# Mutating a nanobody against a PemK/MazF family toxin

The target is a type II toxin-antitoxin system PemK/MazF family toxin from Rotaria sordida.

Target sequence: MRAKISIKHIYAAGDLATMFIYNLGKKLRPVVILSSSMHNKLRGARLIIAPLSSKPSNTALHQFAINPTDTLYEQVLKQKSNILFDYSAMIPPSYVKPTYDGLNEATLEATLIWWRWCINSILVAD

Starting nanobody: QVQLVESGGGLVQAGGSLRLSCTASGRTDDIVYVAWFRQAPGKERDRVSAILWDDGNTWYHDSVKGRFTISRDNAKNTVYLQMNSLKPEDTAVYYCAATTREDYRTRKVYRYWGQGTQVTVSS

Here is the predicted structure of the unmutated complex.
């Protein structure tokens, strides 16, 4: 029997992970990591994540559509999905499980641009 | 550096079964995904199945779901592809490929490949 090796996982922006959402029927949900590895490697750091949903939505401003082909290994997404920026959250890393899939470079860049626009729409001075 | 060696290919009648093996050596502790690809003559190489090394999460192309099963034996550093209910259109050279943590971190796709094993399904 091989001894288990403790492996420390450091999430990077664009990584896809799964999150168990207890009150939604014991279902693992895909999320995208938005916070950078520079932030995520800090002790005690929470991840900033946004969930993905294949269900249609009326709020295009706070969502960004991606296809399975926008991911490196097409391992996680089965169909076109939306990143739900308006449902973003800060969570402990223990709440997610790594998939070792992620957005390809071009899609990550577009995703972060769109997220900044969503944040800017929220943070304007009145 | 990772080396991959496939085995278990051969000739089989339609409806039959084969089990392919992919044995990894070298820096196997850095592997995160192992996948099977296949390439028929004149066609592009397609991903057939994949397995996450650590927790065994699997993926299957729709064309093989219910017929093929990917599994791993970590003690032998080996990944298997059990192919049941084989059809003539499954005829191809089958390759195993691996992605390491470094490849994933740098947003690279599969870097390490075996030499391939021929599977031929006769009608």
């Amino acid at each position: 029997m091989r001894a288990k090796i403790s492996i420390k996982h450091i999430y990077a922006a664009g990584d896809l992970a799964t999150m168990f959402i207890y009150n939604l029927g014991k279902k693992l949900r895909p999320v995208v990591i938005l916070s950078s590895s520079m932030h995520n490697k800090l002790r005690g750091a929470r991840l900033i994540i946004a969930p993905l949903s294949s269900k249609p939505s009326n709020t295009a401003l706070h969502q960004f559509a991606i296809n399975p082909t926008d991911t490196l290994y097409e391992q996680v997404l089965k169909q076109k999905s939306n990143i739900l920026f308006d449902y973003s959250a800060m969570i402990p890393p223990s709440y997610v499980k790594p998939t070792y899939d992620g957005l390809n470079e071009a899609t990550l860049e577009a995703t972060l641009i769109w997220w900044r626009w969503c944040i800017n729409s929220i943070l304007v001075a009145d | 550096q990772v080396q991959l060696v496939e085995s278990g290919g051969g000739l089989v009648q339609a409806g039959g079964s084969l089990r392919l093996s992919c044995t990894a050596s070298g820096r196997t502790d850095d592997i995160v995904y192992v996948a099977w690809f296949r390439q028929a003559p004149g066609k592009e190489r397609d991903r057939v199945s994949a397995i996450l090394w650590d927790d065994g999460n699997t993926w299957y192309h729709d064309s093989v779901k219910g017929r093929f099963t990917i599994s791993r034996d970590n003690a032998k550093n080996t990944v298997y592809l059990q192919m049941n209910s084989l059809k003539p259109e499954d005829t191809a050279v089958y390759y195993c490929a691996a992605t390491t943590r470094e490849d994933y971190r740098t947003r690279k796709v599969y870097r390490y490949w075996g030499q391939g094993t021929q599977v031929t399904v006769s009608s």

Residues are numbered sequentially along each chain, without an antibody numbering scheme. All structures and binding outcomes here are predictions, with no affinity measurements behind them.

The site lies mostly on target loops, around Tyr73, Gln75 and Tyr100, with Asp15 and Lys97 contributed by strands. The nanobody meets it with all three binding loops (CDR1, CDR2 and CDR3) and with framework Arg47. Each round mutates the running best, initially the starting nanobody, and is compared with it.

## Round 1: Tyr33 to Leu

Problem: What does Tyr33 to Leu, in CDR1, do to predicted affinity?

Solution: Predicted affinity decreases. Binder Tyr33 packs against target Gln75, Thr99 and Tyr100 and hydrogen bonds to the target's Thr99 backbone. Leucine is shorter and cannot make that bond, which may matter here, but the variant has no reliable pose to confirm it. The mutation is dropped.

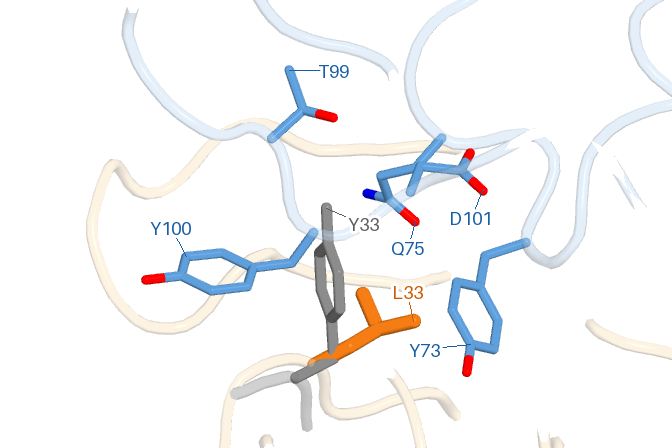
Tyr33 to Leu near target Gln75, Thr99 and Tyr100, with the old side chain gray, the new one orange and target residues blue. These views use one predicted model apiece and draw its polar contacts as dashes; some don't hold up in repeat predictions, and the text doesn't count them.

## Round 2: Tyr33 to Phe, Leu52 to Ile, Thr99 to Ser, Asp103 to Leu

Problem: How do these mutations, spread over all three CDRs, fare together?

Solution: The set is predicted to be deleterious and is discarded. Phe33 lacks tyrosine's hydroxyl, while the mutations at binder 52 and 99 reshape side chains resting on target Tyr100 and Tyr73, respectively. Binder Asp103 only grazes target Tyr73. The new pose is uncertain, and no single mutation can be blamed.

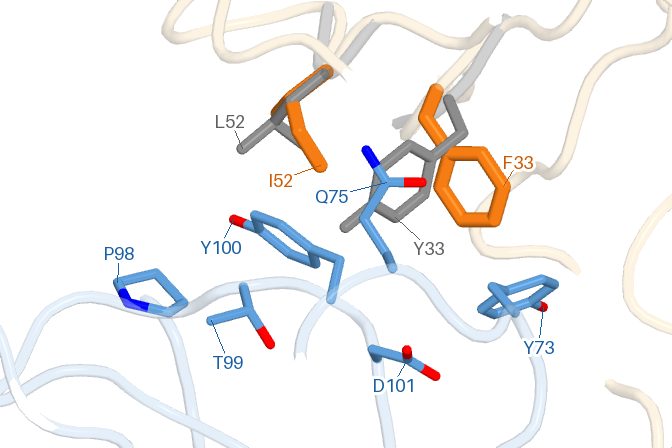
Tyr33 to Phe and Leu52 to Ile, overlaid on the earlier pose near target Gln75, Thr99 and Tyr100.

## Round 3: Ala50 to Phe, Tyr104 to Asn

Problem: What follows from a larger residue in CDR2 and a smaller one in CDR3?

Solution: Predicted affinity is lower, so neither is kept. Binder Tyr104 hydrogen bonds to target Asp15 and packs against it, Tyr100 and Asp101. Asparagine may cover too little of that surface, or Phe50 may crowd target Gln75, which alanine only brushes. No dependable pose distinguishes these possibilities.

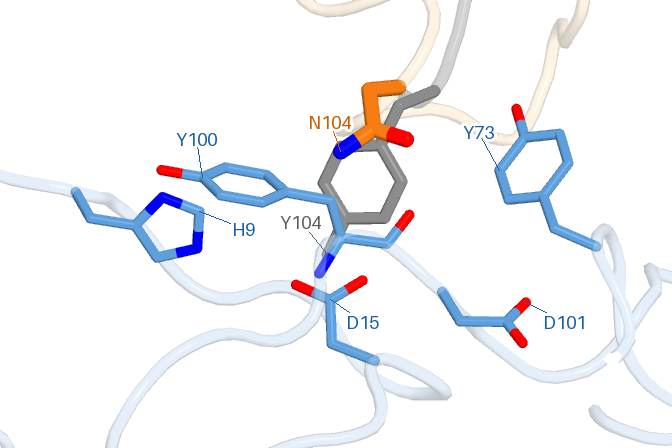
Tyr104 to Asn near target Asp15, Tyr100 and Asp101.

## Round 4: Tyr33 to Ala, Thr99 to Gly, Tyr104 to Glu, Val109 to Leu

Problem: What is the effect of this mutation in CDR1 with these three in CDR3?

Solution: The combination is expected to reduce affinity and is set aside. It removes two aromatic rings and alters binder residues 99 and 109, which both lie against target Tyr73. Glu104 could also be repelled by target Asp15 and Asp101, although the pose is too uncertain to tell.

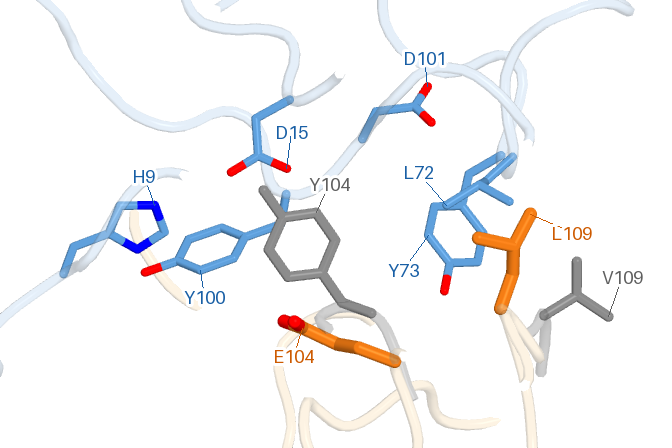
Tyr104 to Glu and Val109 to Leu, overlaid on the earlier pose near target Asp15, Tyr73 and Asp101.

## Round 5: Asn57 to Asp

Problem: Does a negative charge at this CDR2 position change predicted affinity?

Solution: Predicted affinity increases, and Asp57 joins the running best. Neither residue touches the target consistently at this stage. A hydrogen bond appears between the backbone of binder Tyr104 and target Tyr73, but local contacts do not explain the gain.

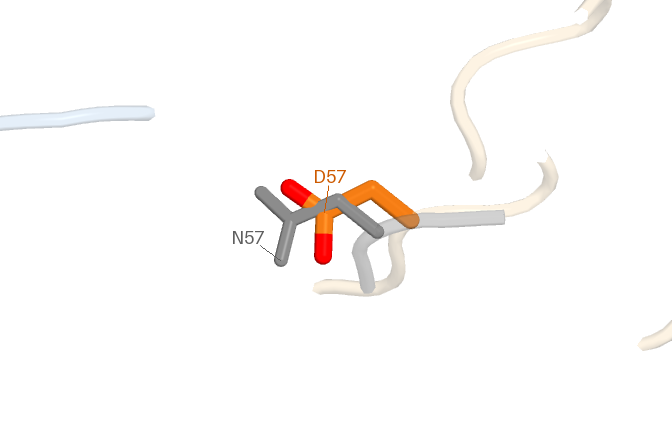
Asn57 to Asp, with no target residue close enough to draw.

## Round 6: Asp54 to Glu, Thr99 to Val

Problem: How does a longer acid in CDR2 fare with a nonpolar replacement in CDR3?

Solution: The pair is predicted to be beneficial, and both are carried forward. Binder residue 54 trades a salt bridge with target Lys4 for a hydrogen bond to target Tyr100. Binder Val99 keeps threonine's packing on target Tyr73 but loses its hydrogen bond, and the backbone bond from round 5 also disappears. Glutamate's reach or valine's hydrophobic surface may compensate; their effects are not separated.

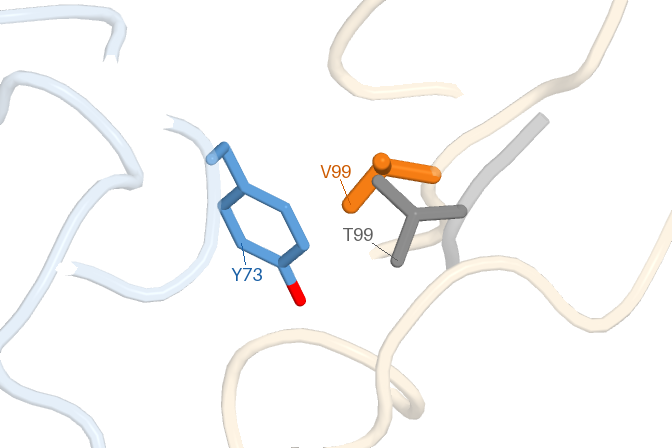
Thr99 to Val beside target Tyr73.

## Round 7: Ala50 to Gly, Tyr104 to Val

Problem: What happens when these CDR2 and CDR3 side chains both shrink?

Solution: Predicted affinity decreases sharply, and the pair is rejected. Binder Tyr104 now contacts target His9 as well as Asp15, Tyr100 and Asp101, a surface that valine probably cannot span. Glycine also removes the methyl group near target Gln75. With no trustworthy pose, either could contribute.

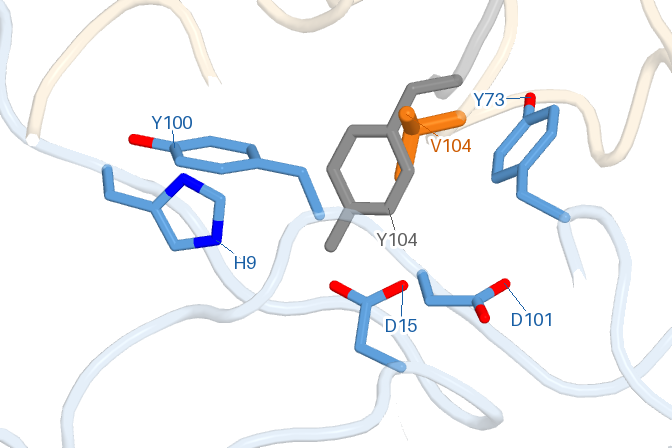
Tyr104 to Val near target His9, Asp15, Tyr100 and Asp101.

## Round 8: Trp53 to Pro, Tyr104 to Phe

Problem: What comes of a proline in CDR2 together with the loss of a hydroxyl in CDR3?

Solution: Predicted affinity is lower, and the running best stands. Binder Phe104 still packs on target Asp15, Tyr100 and Asp101, but loses the hydrogen bond to Asp15 and the contact with His9. Where Trp53 had no steady contact, Pro53 meets target Met1, as do binder Ile31, Asn74 and Asn77. These additions apparently do not offset the costs.

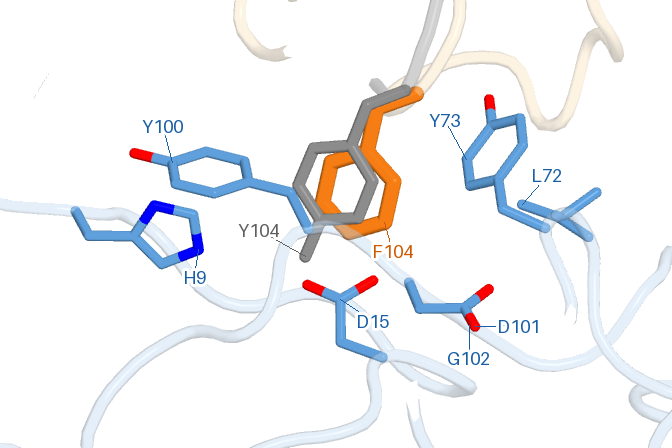
Tyr104 to Phe near target His9, Asp15, Tyr100 and Asp101.

## Round 9: Glu54 to Phe

Problem: How does an aromatic ring compare with an acid at this CDR2 position?

Solution: The mutation is predicted to be deleterious, so Glu54 stays. Phenylalanine cannot make glutamate's hydrogen bond to target Tyr100 and finds no lasting contact of its own. That loss plausibly outweighs a new salt bridge between binder Asp57 and target Lys97.

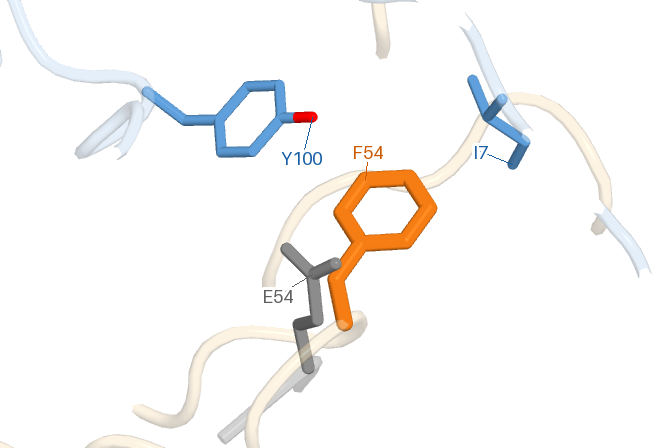
Glu54 to Phe near target Ile7 and Tyr100.

## Round 10: Tyr33 to Leu, Trp53 to Pro, Tyr104 to Phe

Problem: How do the mutations from rounds 1 and 8 behave together?

Solution: Predicted affinity is higher, and all three enter the running best. Binder Pro53 and Asn74 again meet target Met1, Phe104 packs as in round 8, and Glu54 gains packing on target Tyr100.

Only Leu33 distinguishes this variant from round 8, so it helps in this setting. Before this round, binder Tyr33 has already lost its original contacts and rests only on target Tyr73, a contact leucine preserves. This shift may explain why the same mutation fares differently in round 1.

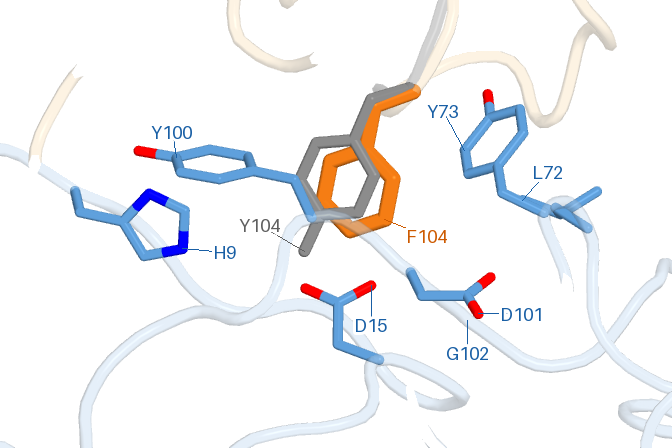
Tyr104 to Phe amid target Asp15, Leu72, Tyr100 and Asp101.

## Round 11: Val32 to Met, Ala50 to Asn, Arg107 to Met

Problem: What does this set, with one mutation per CDR, do to predicted affinity?

Solution: Predicted affinity is much lower, and none is retained. Binder Arg107 forms a salt bridge with target Asp15, hydrogen bonds to the backbones of target Ala13 and Leu103, and packs on target Gly14 and Leu72. Methionine cannot replace those polar bonds. However, Met32 and Asn50 may also disturb the fit at target Tyr100 and Gln75, and the pose is unresolved.

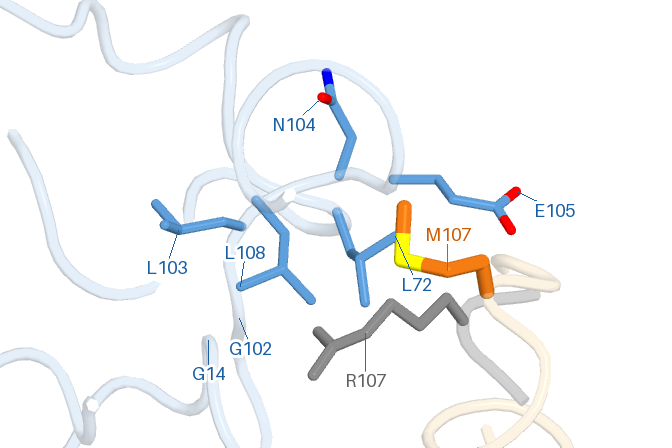
Arg107 to Met, overlaid on the earlier pose near target Gly14, Leu72 and Leu103.

## Round 12: Thr106 to Gly, Lys108 to Arg

Problem: What is the effect of these two nearby CDR3 mutations?

Solution: The pair is predicted to be neutral and is not adopted. Binder position 106 has no steady contact either way, and 108 keeps its backbone hydrogen bond to target Tyr73. The salt bridge to target Asp15 passes from binder Arg107 to Arg105, possibly an even exchange, and binder Asp55 gains packing on target Lys97.

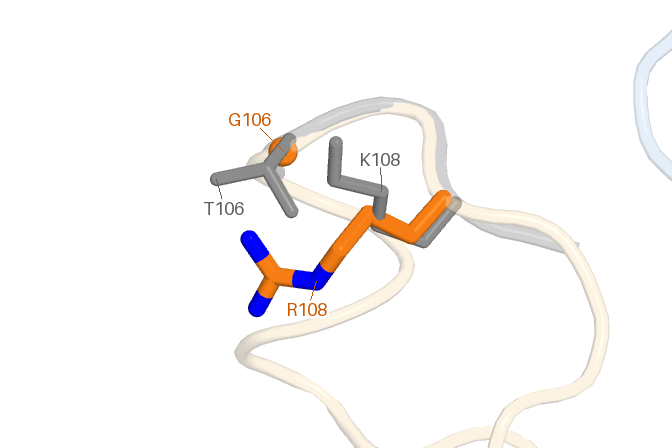
Lys108 to Arg and Thr106 to Gly, with no target residue within drawing range.

## Round 13: Lys108 to Arg

Problem: What does this CDR3 mutation do alone?

Solution: Predicted affinity is essentially unchanged, and the running best keeps lysine. Binder residue 108 bonds to target Tyr73 through its backbone, so exchanging one positive side chain for another probably matters little.

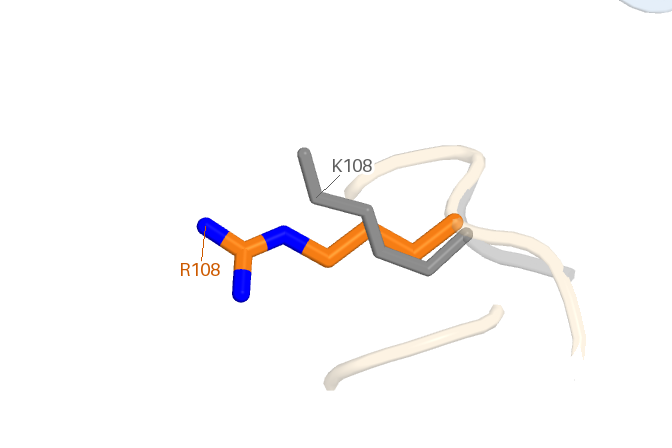
Lys108 to Arg, with no target residue near enough to show.

## Round 14: Leu52 to Pro

Problem: How does a proline next to Pro53 in CDR2 affect the design?

Solution: It is expected to reduce affinity and is dropped. Binder Leu52 packs on target Thr99 and Tyr100, whereas proline only skims target Gln75. Binder Pro53 also loses target Met1, and Glu54 loses target Tyr100, suggesting a displaced loop. New contacts from binder Leu33 and Asp57 to target Gln75 appear insufficient to compensate.

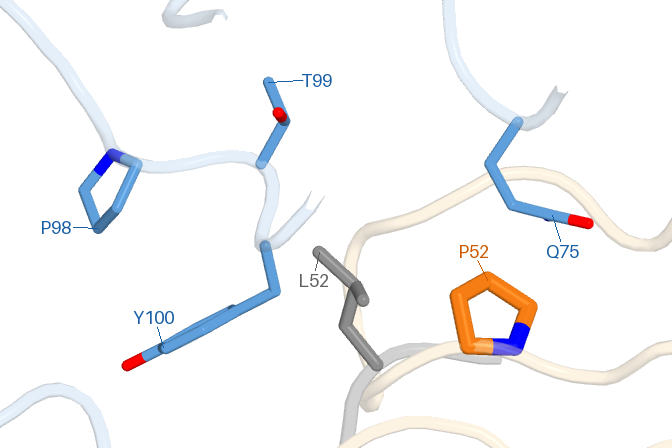
Leu52 to Pro near target Gln75, Thr99 and Tyr100.

## Round 15: Asp29 to Gly, Val32 to Ala, Ala50 to His, Val109 to Ala

Problem: What happens when three CDR side chains shrink and another grows?

Solution: Predicted affinity decreases steeply, and the set is discarded. Binder Asp29 and Val32 pack on target Arg2 and Tyr100, respectively, while Ala50 and Val109 make only marginal contact. Lost packing or crowding by histidine could be responsible, but there is no credible pose to check.

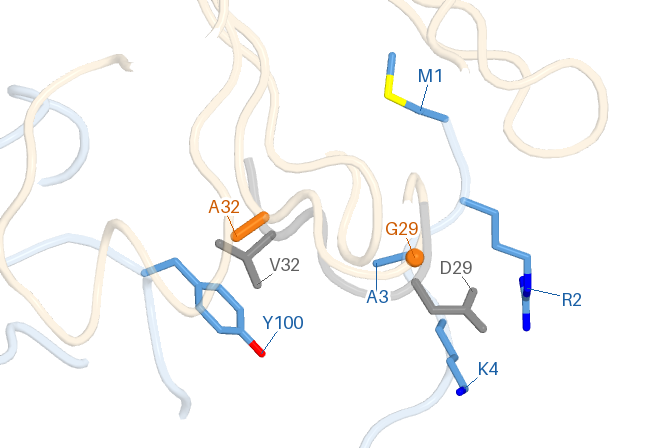
Asp29 to Gly and Val32 to Ala near target Arg2 and Tyr100.

## Round 16: Asp57 to Tyr

Problem: What does an aromatic residue do at this CDR2 position?

Solution: The mutation is predicted to be strongly deleterious, so Asp57 remains. In the running best, binder Asp57 forms a salt bridge with target Lys97, which tyrosine trades for packing on target Gln75. Since aspartate also outperforms asparagine in round 5, negative charge seems to be what suits this position.

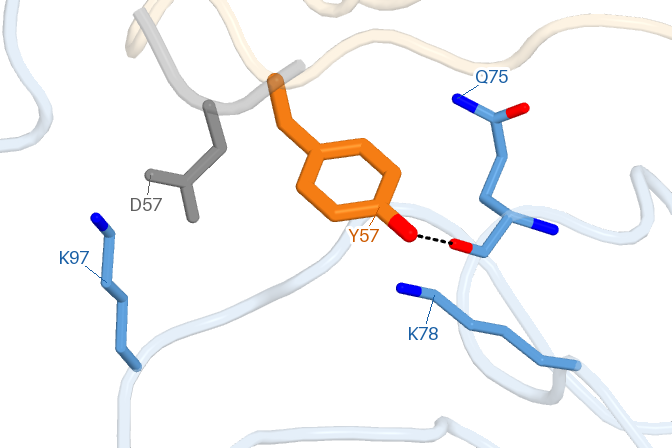
Asp57 to Tyr near target Gln75, Lys78 and Lys97.

## Round 17: Glu54 to Ala, Asp103 to Lys

Problem: What follows from replacing these acids in CDR2 and CDR3?

Solution: Predicted affinity is far lower, and both are rejected. Binder Glu54 packs on target Ile5 and Tyr100, hydrogen bonds to Tyr100 and makes a backbone bond with target Lys4. Alanine would give up the side-chain bond and much of the packing. Lys103 reverses a charge at the edge of target Tyr73 and may share the blame, since the new pose is unclear.

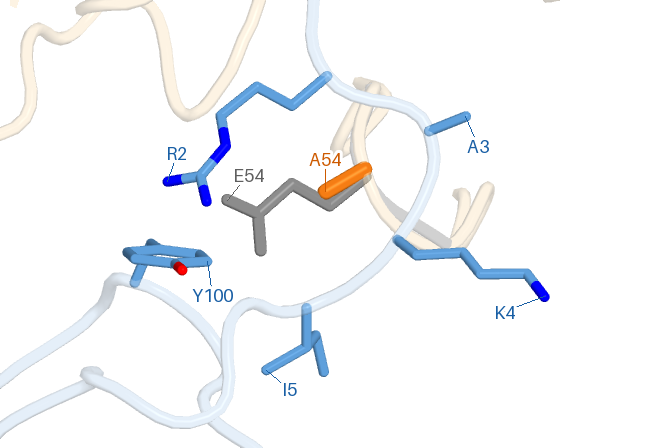
Glu54 to Ala, overlaid on the earlier pose near target Lys4, Ile5 and Tyr100.

## Round 18: Asp29 to Phe, Lys108 to Arg, Val109 to Pro, Arg111 to Gln

Problem: How does this CDR1 mutation fare alongside these three in CDR3?

Solution: The set is expected to enhance affinity, and all four are kept. Binder residue 29 exchanges packing on target Arg2 for a glancing contact with target Ala3. Arg108 retains the backbone bond to target Tyr73, Pro109 just brushes that ring, and position 111 has no steady contact either way. The contacts do not explain the gain. Proline might stiffen CDR3, but no variant tests it alone.

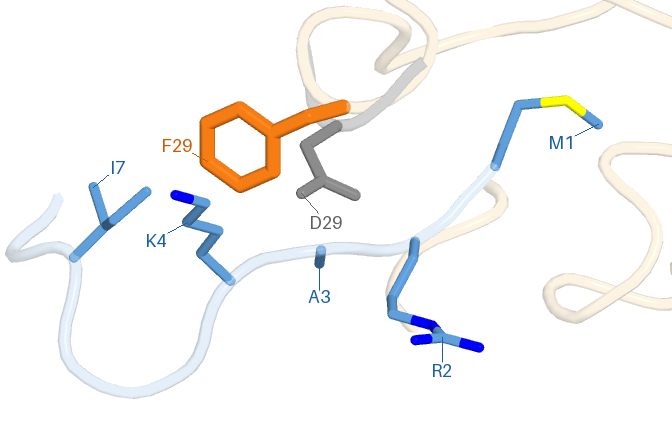
Asp29 to Phe near target Met1, Arg2 and Ala3.

## The overall best design

The round 18 design has much higher predicted affinity than the starting nanobody and a confidently modelled interface. It carries the mutations from rounds 5, 6, 10 and 18.

Final nanobody: QVQLVESGGGLVQAGGSLRLSCTASGRTFDIVLVAWFRQAPGKERDRVSAILPEDGDTWYHDSVKGRFTISRDNAKNTVYLQMNSLKPEDTAVYYCAAVTREDFRTRRPYQYWGQGTQVTVSS

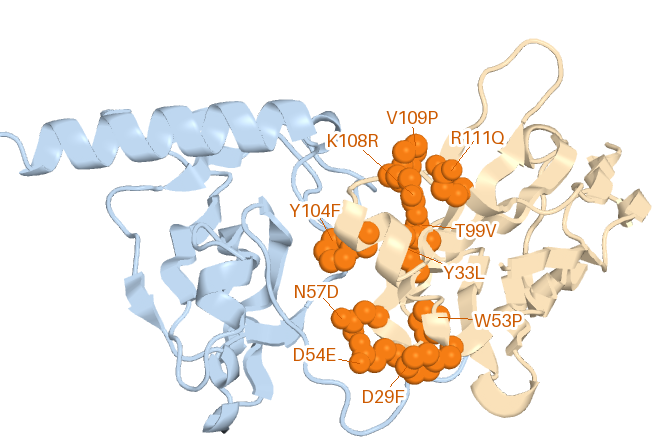
The final complex, with the target pale blue, the binder pale orange and side chains that differ from the start as orange spheres.

## What this target wants from a binder

The predictions favor nonpolar packing on two target tyrosines. Binder Val32, Leu52 and Phe104 cover target Tyr100, while Glu54 and Arg101 hydrogen bond to it. Binder Leu33, Val99 and Tyr110 cover target Tyr73. Leu33 and Phe104 depend on context, succeeding only together and alongside Pro53, which helps enclose target Met1.

Around this core, the models favor complementary charges: binder Asp55 and Asp57 for target Lys97, and binder Arg107 for target Asp15 and nearby backbone. Binder Arg47 and Trp59 engage target Gln75, although neither is tested by mutation. Binder position 108 accepts lysine or arginine.

The clearest things to avoid, according to the predictions, are proline at binder 52, phenylalanine at 54 and tyrosine at 57. Replacing Val32, Ala50 or Arg107, or removing the aromatic ring at 104, also accompanies lower predicted affinity, though always with other mutations, so keeping those features is a cautious choice rather than an established requirement.